A patch of exposed β-strands poses two chemical problems for a binder: its backbone groups need hydrogen-bond partners to replace water, and its nonpolar side chains need covering in a way that suits the charges around them. The site on this target, a PilZ domain-containing protein from Betaproteobacteria, was such a patch, and the binder was a nanobody. All structures and effects on binding described here were computed, so they are plausible estimates rather than measurements.

The target sequence was: MVNYNKDIPAKMMALQLKDPTLLYNCYMPFLEHGGLFVPTEDVFSLGEDILLAVEIADYPKRFLPTKVVWINPARTSAHRPKGVGLAFSEHESCLQAKTLIEGELGPKLRSDRVTFTL

The starting nanobody was: ELQLVESGGGLVQAGGSLTVSCAASGRTISNLPMAWSRQAPGKERELVAGIWPDGDTYYADTVKGRFTISRDNAKNTLYLQMNSLKPEDTAMYYCAAAEPRRPSPNVYQLYWGQGTQVTVSG

Modelled complex:
């Protein structure tokens, strides 16, 4: 029984992405609206709504309504930490964040180097 | 356990001002990230303003320059001063606080109040 509409998030996560390498490793460009992987030891469920407080480069802090769409349950290598992938939505804050992240990544957006996810 | 009760909502004319309050009990709020969100009929809840323990603030572009978030630690109360109100600001306003969780230091449990209605006419 699952009745998910745009529910009020019960949890918030914080993520600081001032380091360009970390930004690259966390960004998930293959999602419809983009997304961010957040390393964490906490347990989450697929479909869970998360309010993401994020600092991207030197831009002011922003808050993004996101949803858990991917879970890495255990560290599998130095480059694959435990954590969750959070999908952006079409909410204005997410659209702005996507634009800022992709602008900061520039040519790296087309790189085929592995990230924390793919 | 942390409880949040909003108050101060009401009917106000466009161009007017209103302050809404969020009284917290069960825990001090001085070291918690806190925020105001709002939800208009038929719309998604949106974050309006936030304040971090270090005093850093966030404002949505739609309210920047018109709204001010603040807290009074002595009264354990969060405020939202709303100036130059527009009909588009009509919504239920909700207070939120983020309490740290274990084991991860960057994960928080959110607590929400029941909301206070602000209606801007004209």
């Amino acid at each position: 029984m699952v009745n998910y509409n745009k529910d009020i998030p019960a949890k918030m996560m914080a993520l600081q992405l001032k380091d360009p390498t970390l930004l690259y490793n966390c960004y998930m460009p293959f999602l419809e609206h983009g997304g961010l992987f957040v390393p964490t030891e906490d347990v989450f469920s697929l479909g869970e709504d998360i309010l993401l407080a994020v600092e991207i480069a030197d831009y002011p802090k922003r808050f993004l309504p996101t949803k858990v769409v991917w879970i890495n349950p255990a560290r599998t290598s130095a480059h694959r930490p435990k954590g969750v992938g959070l999908a952006f939505s079409e909410h204005e804050s997410c659209l702005q964040a996507k634009t800022l992240i992709e602008g900061e990544l520039g040519p790296k957006l087309r790189s085929d180097r592995v990230t924390f996810t793919l | 356990e942390l409880q949040l009760v909003e108050s101060g909502g009401g009917l106000v004319q466009a161009g007017g001002s209103l302050t809404v309050s969020c009284a917290a009990s069960g825990r001090t709020i001085s070291n918690l990230p806190m925020a105001w969100s709002r939800q208009a009929p038929g719309k998604e809840r949106e974050l309006v303003a936030g304040i971090w323990p270090d005093g850093d603030t966030y404002y949505a572009d739609t309210v920047k320059g018109r709204f001010t978030i603040s807290r009074d630690n002595a009264k354990n109360t969060l405020y939202l001063q709303m100036n130059s109100l527009k009909p588009e600001d009509t919504a239920m306003y909700y207070c939120a606080a983020a309490e740290p969780r274990r084991p991860s230091p960057n994960v928080y449990q959110l607590y929400w109040g029941q909301g206070t209605q602000v209606t801007v006419s004209g």

Residues are numbered sequentially along each chain, without an antibody numbering scheme. In the binder's third binding loop, CDR3, Asn106, Tyr108 and Leu110 paired backbone to backbone with target Ala14, Met12 and Ala10. From CDR2, Trp52 and Tyr58 lay against the target's Lys61 to Phe63 stretch. Each round mutated the baseline, the best design up to that point, and mutations were carried forward only if the variant improved on it.

Round 1 made Q109R in CDR3, and predicted binding was reduced. Binder Gln109 had hydrogen-bonded to the backbone of target Ala10, whereas arginine only grazed that residue. The shorter amide was probably better placed to make the bond.

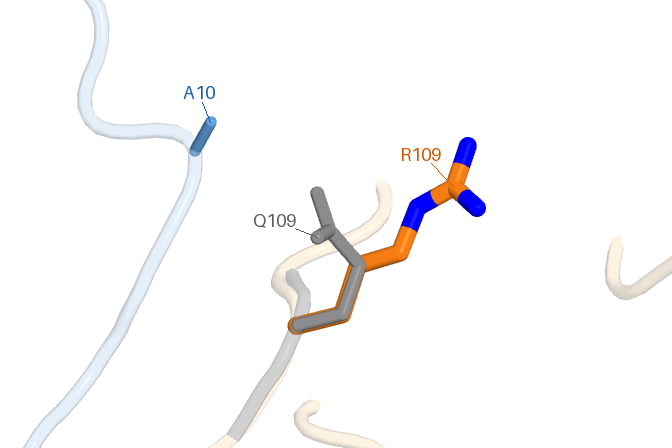
Q109R is shown beside target Ala10, with the old side chain gray, the new one orange and target residues blue. In every panel, a dashed line is a polar contact in that particular model; the text counts only contacts that most of the models share.

Round 2 tried R101L in CDR3 and left predicted binding essentially unchanged. The arginine had formed a salt bridge with target Asp42 but also sat near the like charge of target Lys11. Leucine packed against Lys11 instead, so losing an attraction and a repulsion together may have balanced out.

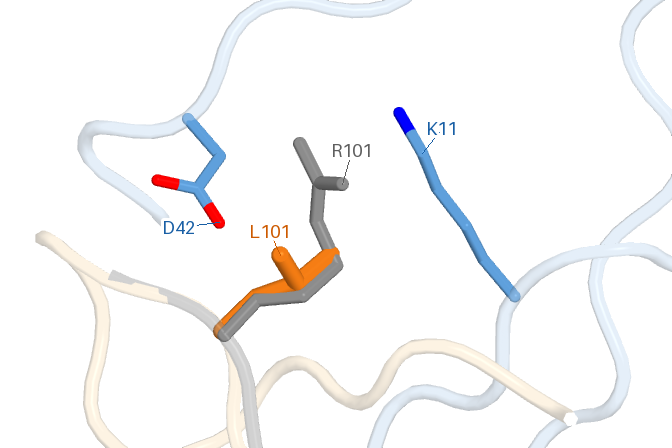
R101L is shown with target Lys11 and Asp42.

With D56Q in CDR2, in round 3, computed binding stayed about level. Binder Asp56 had formed a salt bridge with target Lys61, and glutamine found no lasting partner. Ion pairs near solvent often contribute little, because water solvates the separate charges well.

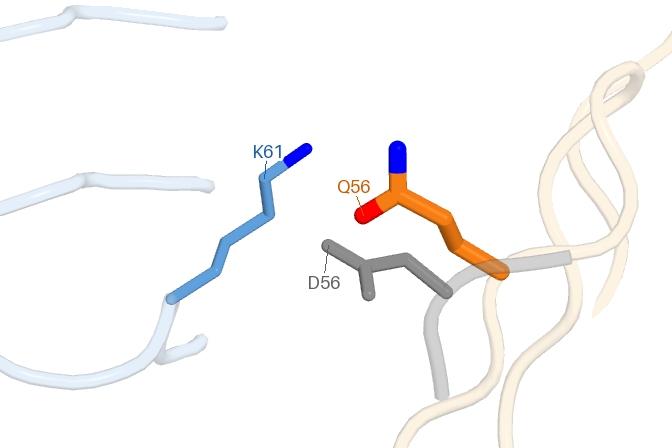
D56Q is shown with target Lys61.

Round 4 combined W52Q in CDR2 with Q109W in CDR3, and predicted affinity decreased. Binder Trp52 had covered target Met12, Ala53, Lys61 and Phe63, while glutamine merely brushed Lys61. The new Trp109 leaned on target Lys11 but gave up the hydrogen bond to Ala10. Either loss could have been responsible.

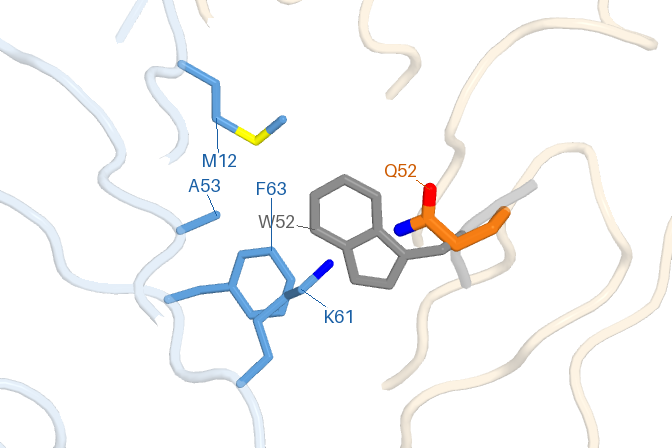
W52Q is shown with target Met12, Ala53, Lys61 and Phe63.

Round 5 reversed a CDR2 charge with D56K, and predicted affinity hardly moved. The salt bridge to target Lys61 again disappeared with nothing in its place. Together with D56Q, this suggested that the pair was dispensable.

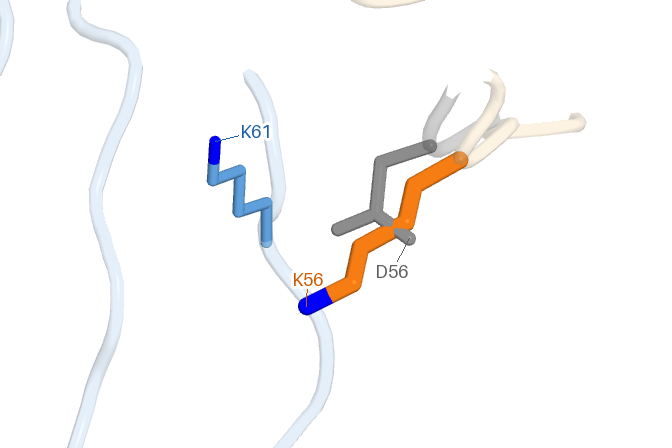
D56K is shown with target Lys61.

In round 6, P103G in CDR3 improved predicted binding and became part of the baseline. Proline had only skimmed target Glu41 and Asp42, and glycine made no persistent contact, so the contacts did not explain the gain. Removing the rigid ring may have let the loop settle more comfortably.

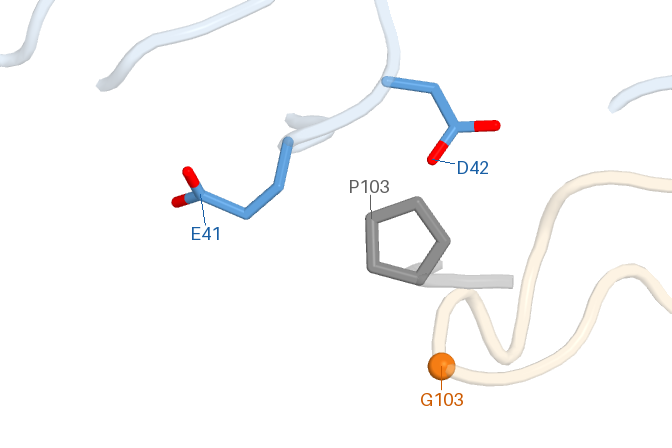
P103G is shown with target Glu41 and Asp42.

Round 7 paired Y58L in CDR2 with Y108M in CDR3, and computed binding went down sharply. Leucine still lay against target Arg62 and Phe63, and methionine kept both the backbone bond and the packing with target Met12. Binder Asn106 stopped packing against target Ala14, a small change for so large an effect. Perhaps broad aromatic rings fitted these surfaces better than aliphatic chains.

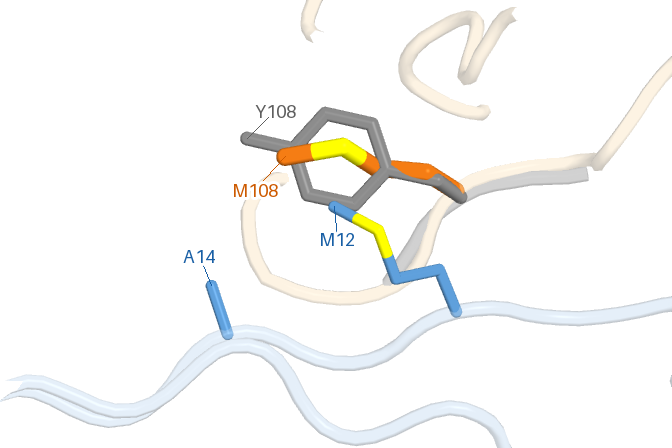
Y108M is shown with target Met12 and Ala14.

Round 8 introduced G50D in CDR2, which was far inferior by the score. Glycine had scarcely reached target Phe63, but aspartate pressed against the ring, and binder Tyr58 lost its own contact with it. A carboxylate was probably costly to bury there, and it may also have crowded the tyrosine.

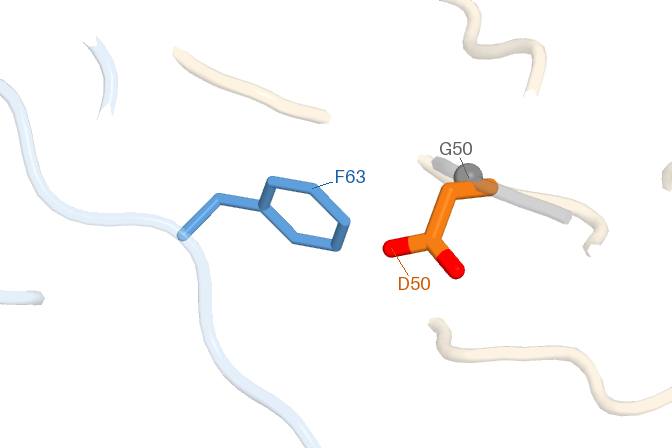
G50D is shown with target Phe63.

In round 9, L110F in CDR3 greatly reduced predicted binding. Leucine had nestled among target Pro9, Ala10, Lys11, Met12 and Leu51. Phenylalanine kept most of these neighbours but lost Pro9 and the backbone bond to Ala10, and binder Ala98 and Asn106 lost packing too. Although also hydrophobic, the ring seemed too bulky to let the backbones pair properly.

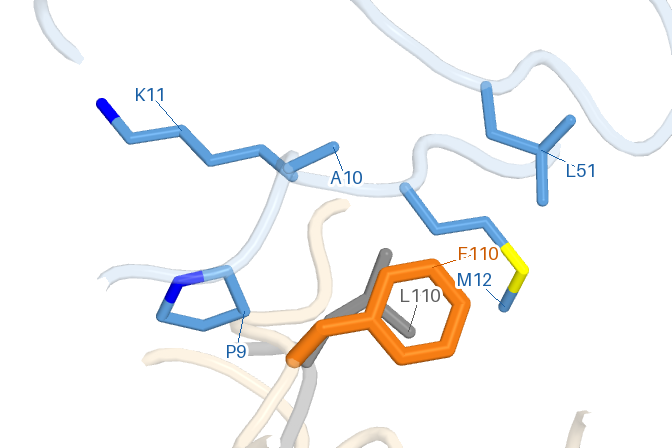
L110F is shown with target Pro9, Ala10, Lys11, Met12 and Leu51.

Round 10 made P33A in CDR1 and Y58K in CDR2, and predicted affinity decreased steeply. Alanine lost the proline's contact with target Met12. Lysine abandoned the tyrosine's place on target Arg62 and Phe63 and only grazed Lys61. Both removed nonpolar contact, and a positive charge likely suited this basic stretch poorly, but their effects could not be separated.

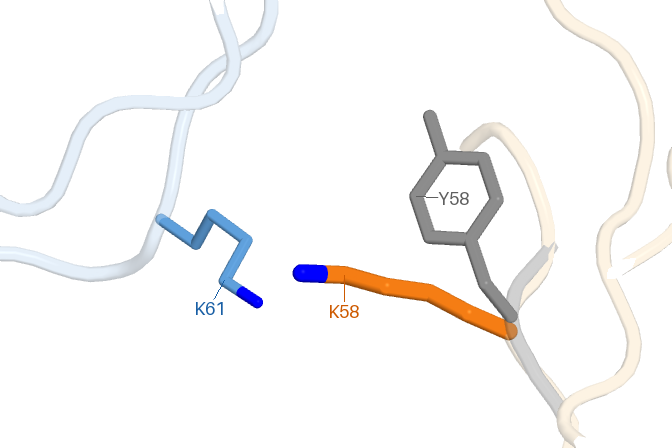
Y58K is shown with target Lys61, the old binder laid onto the new pose.

Round 11 brought together W52R in CDR2 and Y108M in CDR3, a pair expected to hurt binding severely. In the baseline, Trp52 rested on target Lys61 and Phe63, and Tyr108 on target Met12. The variant could not be placed reliably, so repulsion between the new arginine and the target's basic residues remained a conjecture.

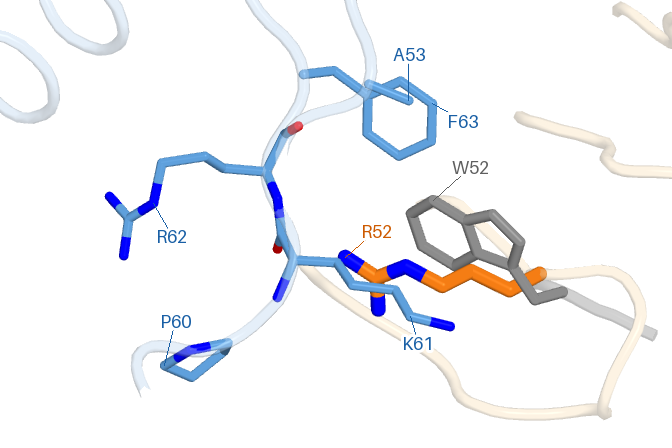
W52R is shown near target Lys61, Arg62 and Phe63, the variant laid onto the earlier pose.

In round 12, N106I and Y108V in CDR3 sent computed binding far down. The original residues had paired with the backbone of target Ala14 and Met12, and the variant had no trustworthy binding geometry to compare. Side chains evidently could matter even where the hydrogen bonds came from the backbone.

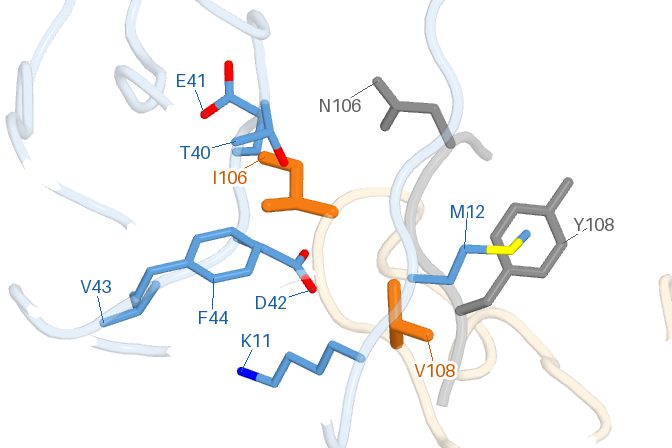
N106I and Y108V are shown near target Lys11, Met12, Asp42 and Phe44, the variant laid onto the earlier pose.

Round 13 tested Y108R with L110W in CDR3, and predicted binding was much reduced. Arginine kept the backbone bond to target Met12 but no longer packed against it. Tryptophan reached target Phe63 at the expense of Pro9 and Lys11. Hydrogen bonds from binder Asn106 to target Ala14 and from binder Trp112 to target Pro9 also vanished, suggesting that the paired strand had loosened at both ends.

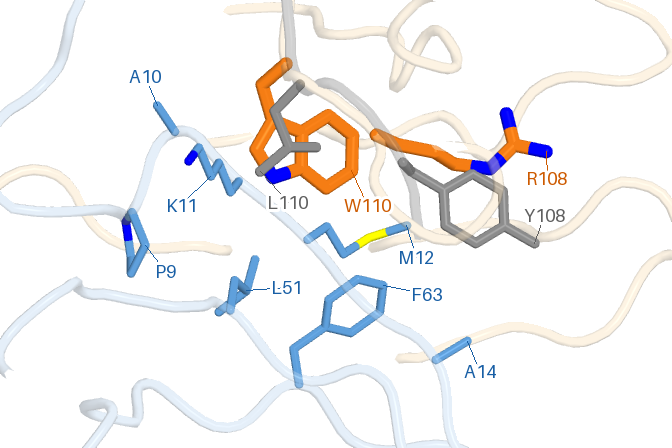
Y108R and L110W are shown with target Pro9 through Met12, Ala14, Leu51 and Phe63.

Round 14 changed the same positions with Y108K and L110R, and the variant was far inferior by the score. Their backbone bonds and packing around target Ala10 and Met12 were lost, leaving lysine a faint contact with target Asp42, and the nanobody shifted on the target. Two charged side chains were presumably a poor match for this largely nonpolar surface.

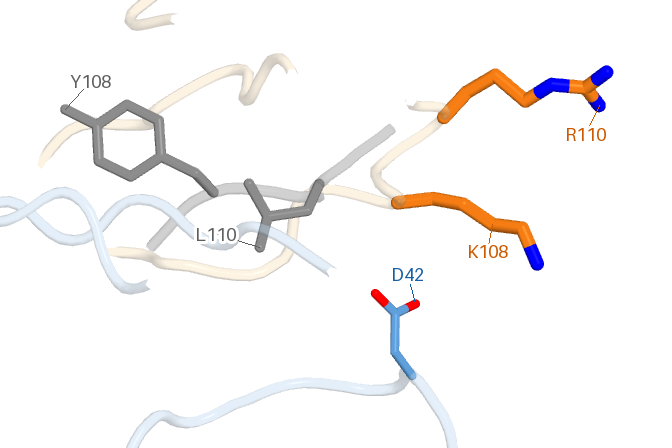
Y108K and L110R are shown with target Asp42, the old binder laid onto the new pose.

With A98F and Q109F in CDR3, in round 15, predicted affinity decreased greatly. Alanine had touched only target Met12, while Phe98 also reached Leu51 and Phe63. Phe109 traded the hydrogen bond to target Ala10 for packing on Lys11. Meanwhile binder Pro33 lost target Met12, and binder Leu110 lost target Pro9 and Leu51, so the added bulk appeared to displace existing contacts.

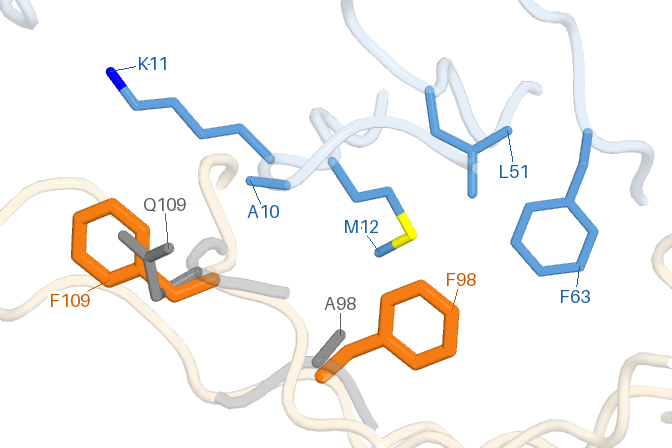
A98F and Q109F are shown with target Ala10, Lys11, Met12, Leu51 and Phe63.

Round 16 joined W52K in CDR2 to L110F in CDR3, and computed binding dropped a long way. No dependable complex emerged to show what became of the contacts around target Phe63 and Ala10. L110F had been very damaging alone, so the lysine's share was unknown.

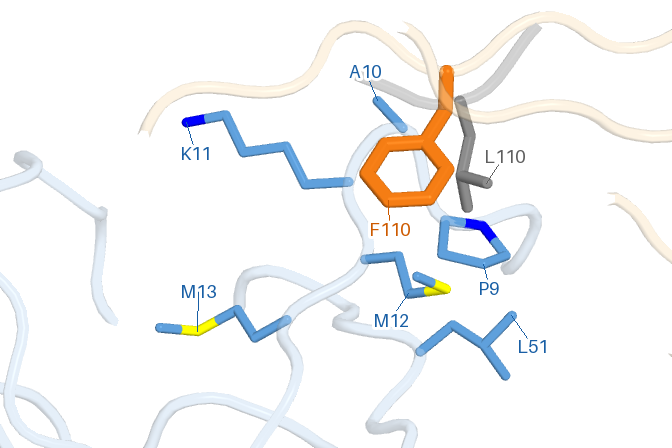
L110F is shown with target Pro9 through Met13 and Leu51, the variant laid onto the earlier pose.

Round 17 made N106M and V107I in CDR3, which together were expected to hurt binding badly. Methionine kept the backbone bond to target Ala14 but moved its packing to Val38. Isoleucine touched target Met13, Asp42 and Phe44, just as valine had. These modest changes did not account for the size of the loss.

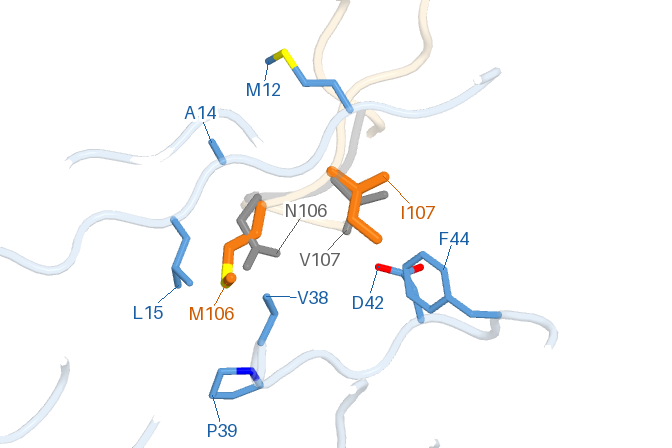
N106M and V107I are shown with target Ala14, Val38, Asp42 and Phe44.

Round 18 combined P33T in CDR1 with R101L in CDR3, and predicted affinity increased greatly, so both entered the baseline. Threonine kept the proline's contact with target Met12 and added Phe63, while binder Leu47 gained target Leu51 and binder Trp52 gained target Arg62. Leu101 shed both the salt bridge to target Asp42 and the repulsion from Lys11. The earlier neutrality of R101L pointed toward P33T, but that test preceded P103G, and threonine was never tried alone.

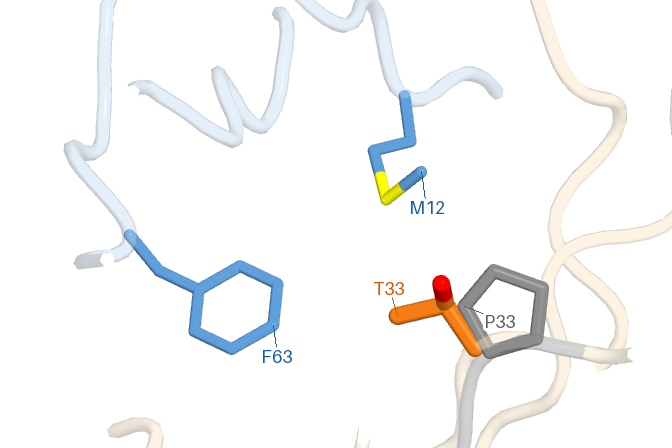
P33T is shown with target Met12 and Phe63.

In round 19, W52S in CDR2 reduced predicted binding. Tryptophan had spanned target Lys61, Arg62 and Phe63, and serine held on to none of them. Binder Thr33 also lost target Met12 and Phe63, and binder Leu47 lost target Leu51, suggesting that the large ring helped seat its neighbours.

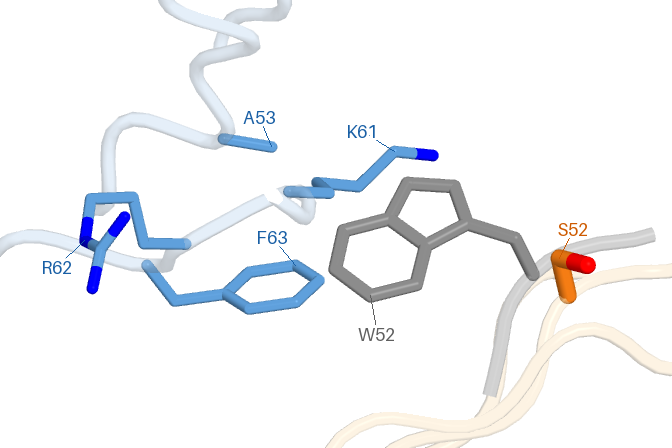
W52S is shown with target Ala53, Lys61, Arg62 and Phe63.

The best design overall came from round 18 and carried P33T, R101L and P103G. It was far superior to the starting nanobody by the score, and its interface was predicted with confidence.

Its sequence was: ELQLVESGGGLVQAGGSLTVSCAASGRTISNLTMAWSRQAPGKERELVAGIWPDGDTYYADTVKGRFTISRDNAKNTLYLQMNSLKPEDTAMYYCAAAEPLRGSPNVYQLYWGQGTQVTVSG

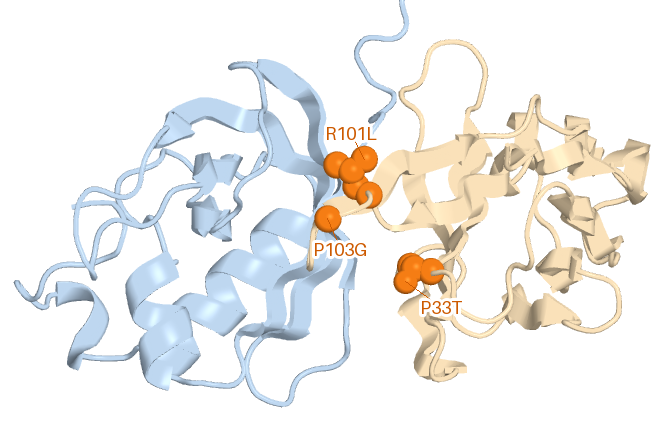
The final complex is shown with the target pale blue, the binder pale orange and the side chains that differ from the start as orange spheres.

For this target, the predictions favored a CDR3 that paired with the backbone of target Ala10, Met12 and Ala14. On the binder, that meant keeping Asn106 and Val107, an aromatic Tyr108, a hydrogen-bonding Gln109 and a compact, aliphatic Leu110, although only the last two were tested singly. They also favored close cover of target Met12 and Phe63, with aromatic rings at binder positions 52 and 58, glycine at 50, a small side chain at 98 and threonine at 33, the last in company with Leu101. Glycine was preferred to proline at binder position 103, and the salt bridges from binder positions 56 and 101 appeared optional.

The predictions disfavored charges placed against the nonpolar patch, the loss of the binder's aromatic rings, and extra bulk that gained new contacts by disturbing the backbone pairing or the packing already in place.